# Reading a minibinder's interface with a STAS domain

The binder covers a mostly helical face of a STAS domain-containing protein from Pseudomonadota. This surface includes a phenylalanine on a loop, a stretch rich in alanine and leucine, and a flank lined with arginines.

Target sequence: MSQDAPRSWRPTTQLTFETAGEMRDAARRAVAEGARRIDLSEVPQADSAGLALLLDVCREAKRQKQSIDIVGLPDGLTSLADLYGVSDLLPLADSASA

Starting minibinder, 82 residues: MSEEEEIEKELLKFARKLAKKYSKYVKDKKILEKIVEIIIKENPDGDLDKGLEIAKELAKDPYDWTLYGIIILGYIKIRKRQ

The predicted pose of the binder on its target:
């Protein structure tokens, strides 16, 4: 049995206006406790509120000099990030050469 | 009218649409003018990091934070077109 919490934060609820504020607090706590990955593969739906959540969590991790990446980004969030011009600010897992 | 005044009016219009859309969770639309004014005044360059910091400082509850965070995204979009 692992004694540590997973180094991933993996929500299973939607990241929408109704949930994003509370989920922001949960995500920030997970990062503060050592999470290095945001796994969105089980998020059924996300909107602009979810995007704001992700950007805030990534911002805070960067301010604390912690490396974090995002996997399983829903297509809707990809489109919204492009719409708002913030795609560059999402640290998506990338296997291309460094 | 200056570019900053045009940006403020556009952002306030966006903010009011959001507040109406989420009226179940958003209690006071009158504060939106102050919120938009602060966002623009404190972050004239449209920086996301600064904008989200402002949203965190202004929010009184999770729904306020959510609303202001989306307003920041709208602000960045508006600034990028300029």
């Amino acid at each position: 049995m692992s004694q540590d919490a997973p180094r991933s934060w993996r929500p299973t609820t939607q990241l929408t206006f109704e949930t994003a504020g509370e989920m922001r607090d949960a995500a920030r706590r997970a990062v503060a406790e050592g999470a290095r990955r945001i796994d969105l593969s089980e998020v059924p739906q996300a909107d602009s509120a979810g995007l704001a959540l992700l950007l805030d969590v990534c911002r805070e991790a960067k301010r604390q000099k912690q490396s974090i990446d995002i996997v399983g980004l829903p297509d809707g969030l990809t489109s919204l990030a492009d719409l708002y011009g913030v795609s560059d600010l999402l640290p998506l897992a990338d296997s291309a050469s460094a | 009218m200056s570019e900053e005044e045009e940006i403020e009016k556009e952002l306030l219009k966006f903010a009011r649409k959001l507040a109406k859309k989420y009226s179940k969770y958003v209690k006071d639309k009158k504060i939106l003018e102050k919120i938009v004014e602060i966002i623009i005044k404190e972050n004239p360059d449209g920086d996301l990091d600064k904008g989200l910091e402002i949203a965190k400082e202004l929010a009184k509850d999770p729904y306020d934070w959510t609303l202001y965070g989306i307003i920041i995204l709208g602000y960045i979009k508006i600034r990028k077109r300029q």

All structures and binding effects described here come from computational prediction, not from experiment. Each variant carries mutations in the binder and is compared with the current lead, which is initially the starting design.

## 1. E3K + L67F

Binder E3, in helix 1, has no steady contact with the target, while L67, in helix 4, rests against target F17. What follows from a charge reversal and an added ring?

Result: Predicted binding is greatly reduced. F67 still meets target F17 and K3 finds no partner, so the contacts do not explain the loss.

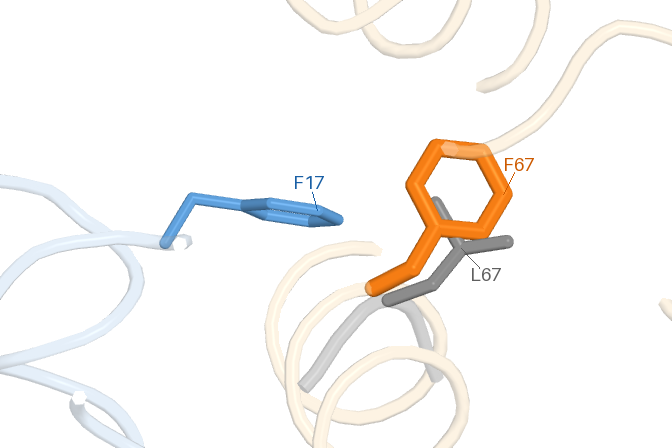
L67F beside target F17, with the old side chain gray, the new one orange and target residues blue. Throughout, dashed lines are the polar contacts of just the one model drawn; the description keeps to bonds found in a majority of the models.

## 2. Y22N + L67A

Binder Y22, in helix 1, and L67 both press on target F17. Can smaller side chains do their job?

Result: The pair is predicted to destabilize the complex severely. No reliable binding arrangement emerges, plausibly because both mutations strip nonpolar surface from around the target's ring.

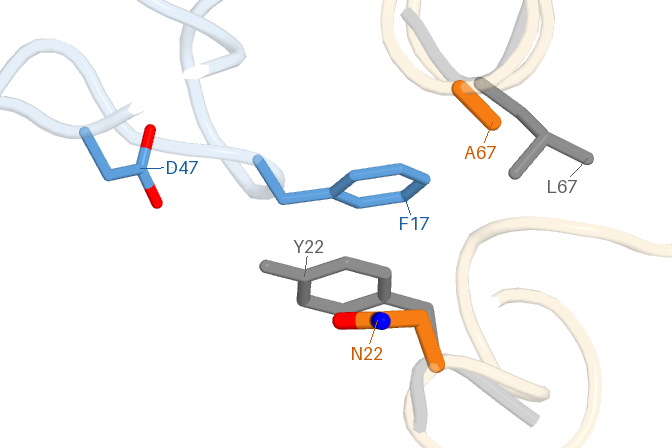
Y22N + L67A overlaid on the earlier pose, with target F17 and D47.

## 3. L52V + L73Y

Binder L52, in helix 3, lies against target L55, D56 and R59. L73, in helix 4, meets target L51, A52 and Y84. What if one shrinks and the other grows?

Result: Computed binding goes down sharply. The binder's placement becomes uncertain. Valine may fall short of its partners, or tyrosine may crowd a nonpolar site.

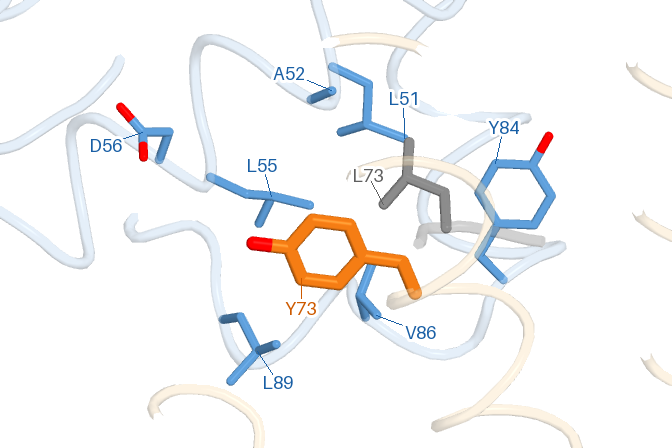
L73Y among target L51, A52, L55 and Y84.

## 4. D49W + W65D

Binder D49, in helix 3, forms salt bridges with target R59 and R63. W65, in helix 4, spans target G21, R24, A52, L53 and D56. Can the two residue types trade places?

Result: The exchange is computed to be highly unfavorable. The binder shifts, W49 has no steady partner, and D65 only grazes target F17. Binder L52 also loses target R59, and binder I70 loses target F17. Removing both a broad ring and the salt bridges probably unseats the binder.

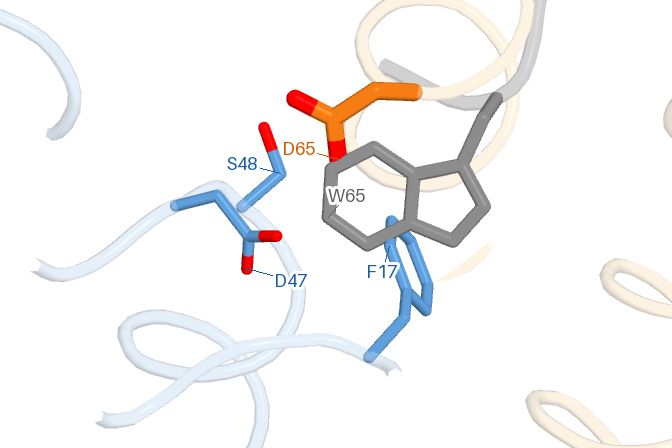
W65D near target F17, D47 and S48, with the old binder overlaid on the new pose.

## 5. F14L + K80L

Binder F14, in helix 1, only brushes target Y84. K80, in helix 4, lies against target G85 and hydrogen-bonds to its backbone. Will leucine serve at both positions?

Result: This variant is predicted to impair binding greatly. It has no dependable pose. A leucine side chain cannot form a hydrogen bond, though losing F14 might also disturb the binder's own packing.

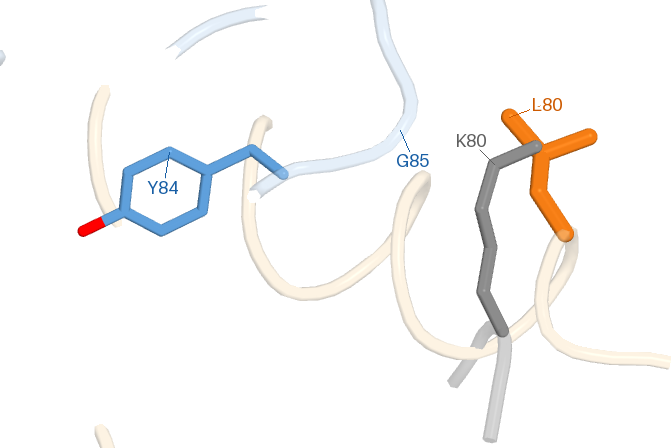
K80L beside target Y84 and G85.

## 6. Y22I + I76K

Binder Y22 contacts target F17, and I76, in helix 4, lightly touches target Y84 and V86. How do a branched side chain and a new charge fare?

Result: Predicted binding falls steeply. The binder's position is unresolved. Losing the ring beside target F17 could be responsible, as could placing a charge near nonpolar residues.

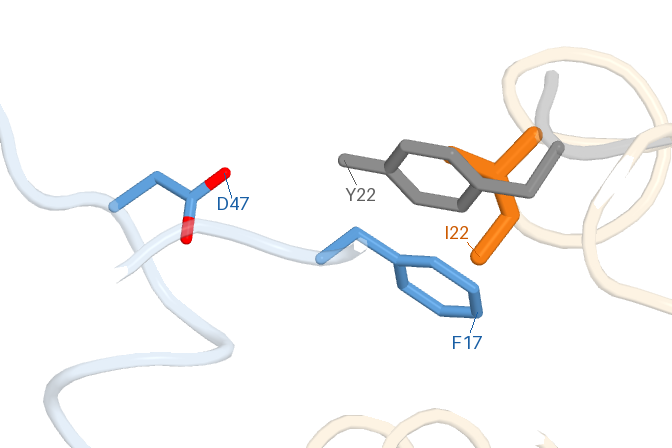
Y22I overlaid on the earlier pose, with target F17 and D47.

## 7. P62Q + L73I

Binder P62, in helix 4, sits on target G21, while L73 meets target L51, A52 and Y84. What do a polar amide and a leucine isomer change?

Result: Predicted binding is essentially unchanged, and the current lead stays. Q62 adds a hydrogen bond to the backbone of target E22, and I73 additionally reaches target L55. Binder F14 and K77 gain contacts, but W65 loses target A52. Isoleucine likely fits because it preserves leucine's size and nonpolar character.

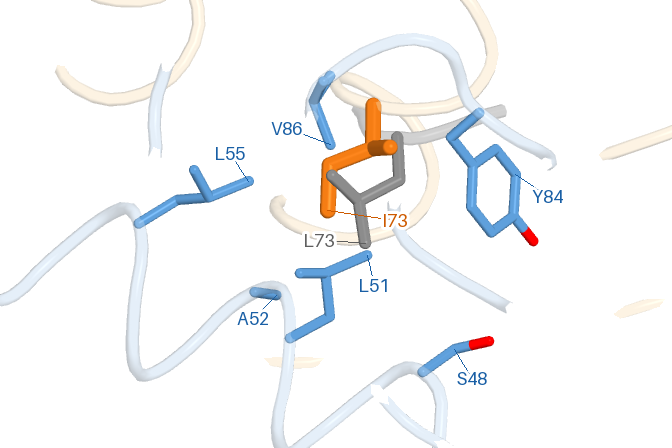
L73I among target L51, A52, L55 and Y84.

## 8. T66A + K77M

In helix 4, binder T66 touches target F17 and A49, and K77 lies along target L83 and Y84. What happens without their polar groups?

Result: The pair is predicted to stabilize the complex and becomes the current lead. A66 keeps only target F17, M77 retains both partners, and binder D49 loses its salt bridge to target R59. Methionine may suit its nonpolar neighbors better than a charged lysine, and alanine favors helices, but their contributions cannot be separated.

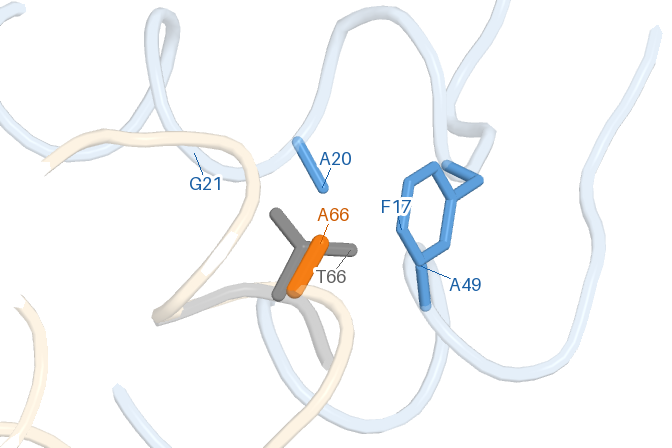
T66A with target F17, A20, G21 and A49.

## 9. L48F + E53L

In helix 3, binder L48 nestles against target L55 and L89, while E53 skims target R59. What does more hydrophobic bulk do here?

Result: Computed binding drops far below that of the current lead. No trustworthy pose is found. Phenylalanine may be too large, or leucine may be a poor neighbor for the target's arginines.

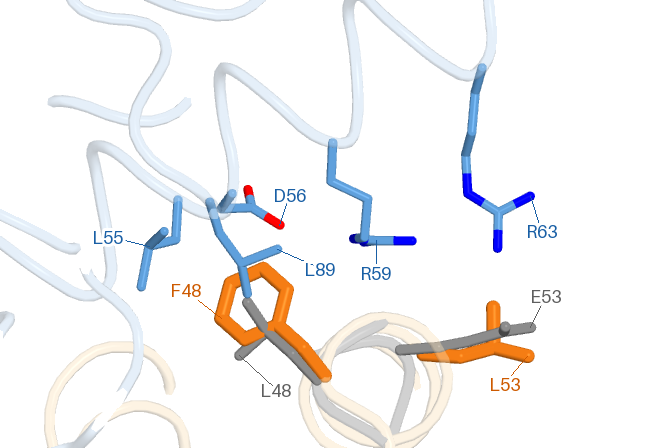
L48F + E53L overlaid on the earlier pose, with target L55, R59, R63 and L89.

## 10. L67E + L73A

Binder L67 contacts target F17, and L73 contacts target L51, A52 and Y84. Can an acid and a methyl group replace these leucines?

Result: Both together are computed to be strongly unfavorable. The model cannot place the binder with confidence. A charge beside the target's ring and a gap at binder position 73 are both plausible causes.

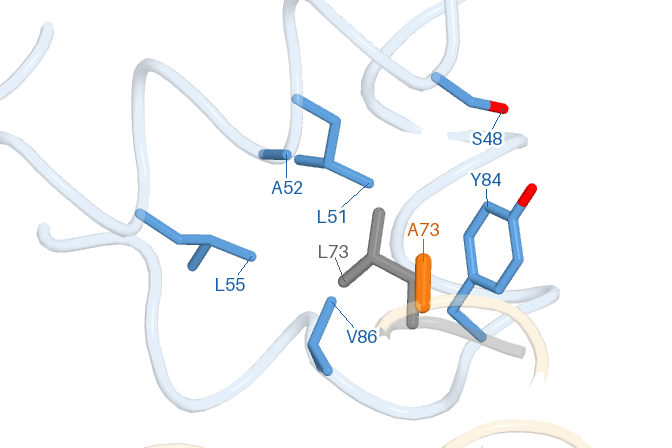
L73A overlaid on the earlier pose, with target L51, A52, L55 and Y84.

## 11. Y22I + L67I

Binder Y22 and L67 share target F17 as a partner. Is isoleucine at both positions enough?

Result: Predicted binding is much reduced. The pose is uncertain although both replacements are nonpolar, suggesting that shape matters around target F17. All three variants that replace Y22 fare badly, but each carries a second mutation.

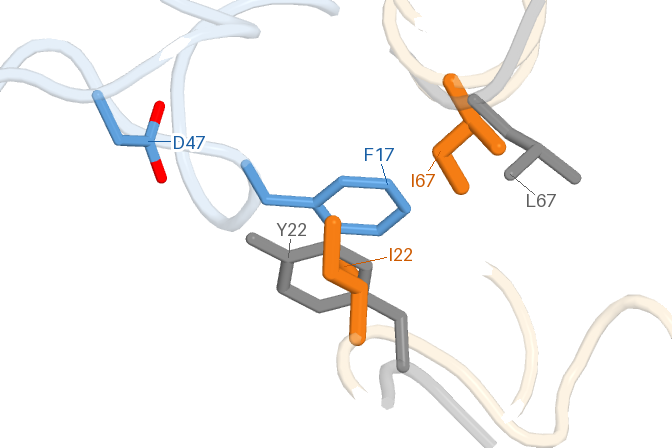
Y22I + L67I overlaid on the earlier pose, with target F17 and D47.

## 12. D49E + L73F

Binder D49 leans on target R59, and L73 on target L51, A52 and Y84. Is there room to enlarge both?

Result: The variant is predicted to destabilize the complex markedly. E49 gains a salt bridge to target K62 and F73 adds target L55, while binder K56 comes close to the like-charged target R59. That repulsion or crowding by the ring may outweigh the new contacts.

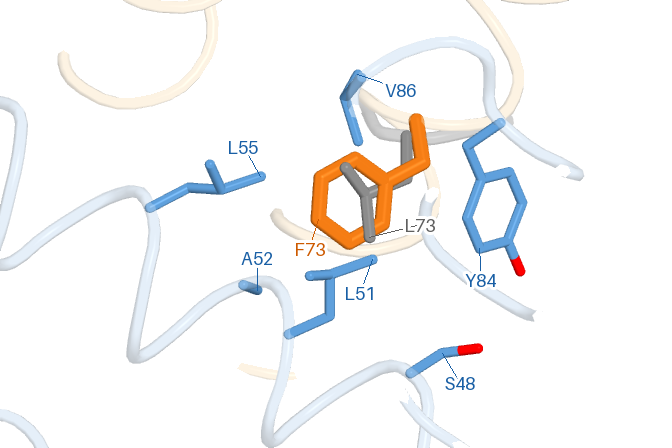
L73F among target L51, A52, L55 and Y84.

## 13. L48I + E53D

Binder L48 touches target L55 and L89, and E53 has only a glancing contact with target R59. Do close chemical relatives make a difference?

Result: Computed binding stays about level, so neither mutation is kept. I48 holds the same partners, and binder D53 and D49 both form salt bridges with target R59 and R63. These exposed pairs may gain little over contact with water.

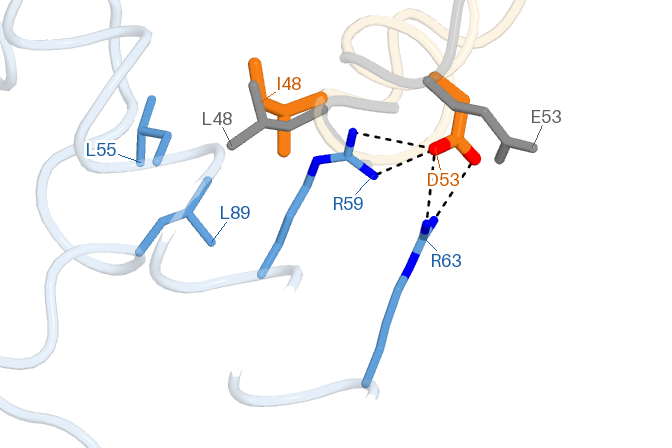
L48I + E53D with target L55, R59, R63 and L89.

## 14. V26I + K56E

In the current lead, binder V26, on a loop, just reaches target F17, and K56, in helix 3, grazes target R24. What do an extra carbon and a reversed charge bring?

Result: This pair is predicted to improve binding and becomes the current lead. I26 settles against target F17, E56 forms salt bridges with target R24, R28 and R59, and binder D49 pairs with target K62. Turning repulsion into attraction is a likely benefit, though the fuller packing may contribute too.

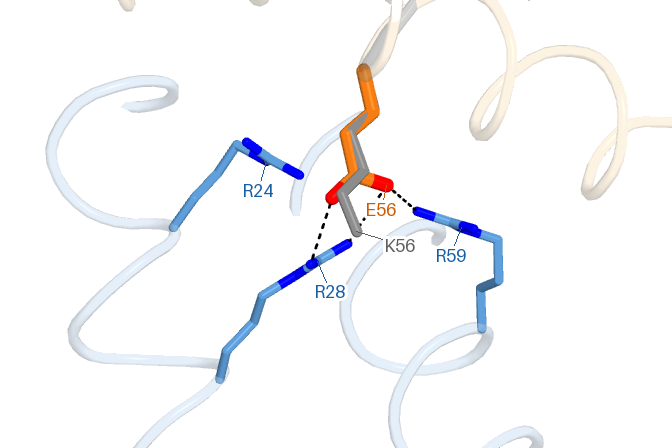
K56E with target R24, R28 and R59.

## 15. A66R + I76V

Binder A66 rests on target F17, and I76 on target V86. What happens when the first lengthens and the second shortens?

Result: Computed binding goes down. R66 hydrogen-bonds to the backbone of target F17 and reaches target A20 and G21, but V76 retains only faint contacts. Binder Y25, P62 and Y63 lose target E18, E22 and F17, respectively. Arginine may push its neighbors away, while valine may leave a gap.

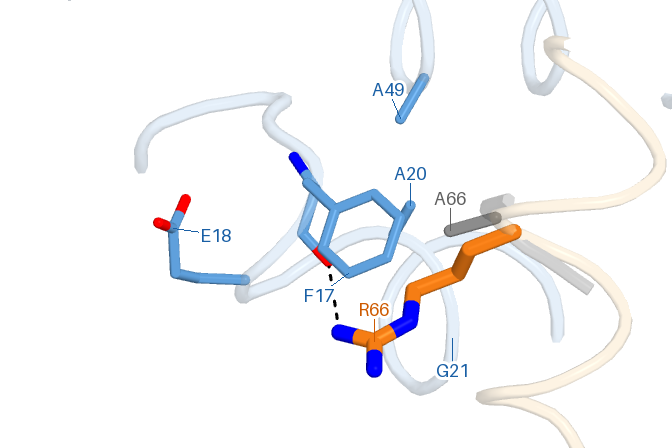
A66R with target F17, E18, A20 and G21.

## 16. Y25F + L67F

Binder Y25, in helix 1, covers target F17 and E18, and L67 adjoins target F17. How do two phenylalanines compare?

Result: Predicted binding is about the same, and the current lead stands. Both rings keep the existing partners, although binder I76 loses target V86. The Y25 hydroxyl seems dispensable. Since L67F is tolerated here, the loss in variant 1 may reflect E3K or the different surrounding sequence.

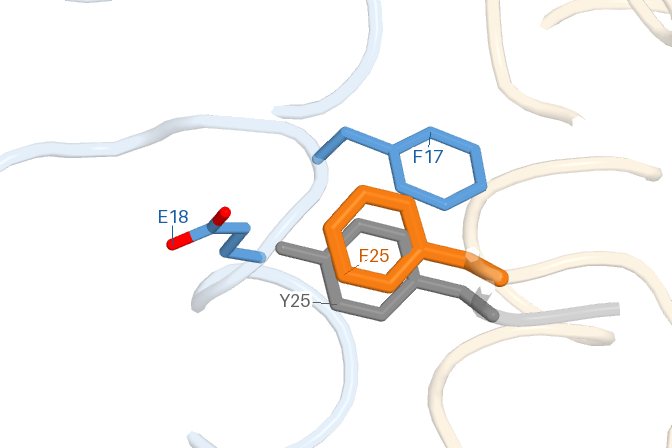
Y25F beside target F17 and E18.

## What this target wants from a binder

The best design is variant 14, which carries V26I + K56E + T66A + K77M. Its predicted binding is far better than that of the starting design, and its interface is modelled with confidence.

Final sequence: MSEEEEIEKELLKFARKLAKKYSKYIKDKKILEKIVEIIIKENPDGDLDKGLEIAEELAKDPYDWALYGIIILGYIMIRKRQ

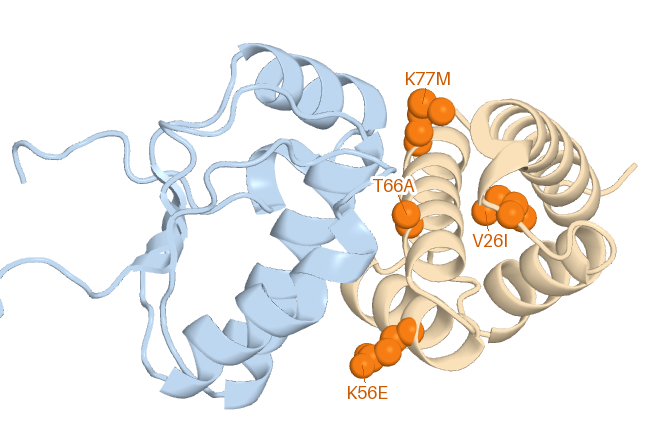
The final complex, with the target pale blue, the binder pale orange and side chains that differ from the start as orange spheres.

Because the mutations come in pairs, the preferences at single positions are inferences. The predictions favor surrounding target F17 with aromatic residues at binder positions 22, 25 and 63, nonpolar ones at 26, 67 and 70, and a small one at 66. They also favor retaining the broad binder W65 across the target's helices.

Against target L51, L55, L83, Y84, V86 and L89, they favor medium-sized nonpolar side chains: leucine or isoleucine at binder positions 48 and 73, leucine at 52, isoleucine at 76 and methionine at 77. Binder K80 supplies a hydrogen bond to the backbone of target G85. The target's basic flank suits acids at binder positions 49 and 56.

The predictions argue against small or charged replacements in the cluster around target F17, rings at binder positions 48 and 73, and positive charge facing the target's arginines. Extra contacts alone do not ensure better computed binding.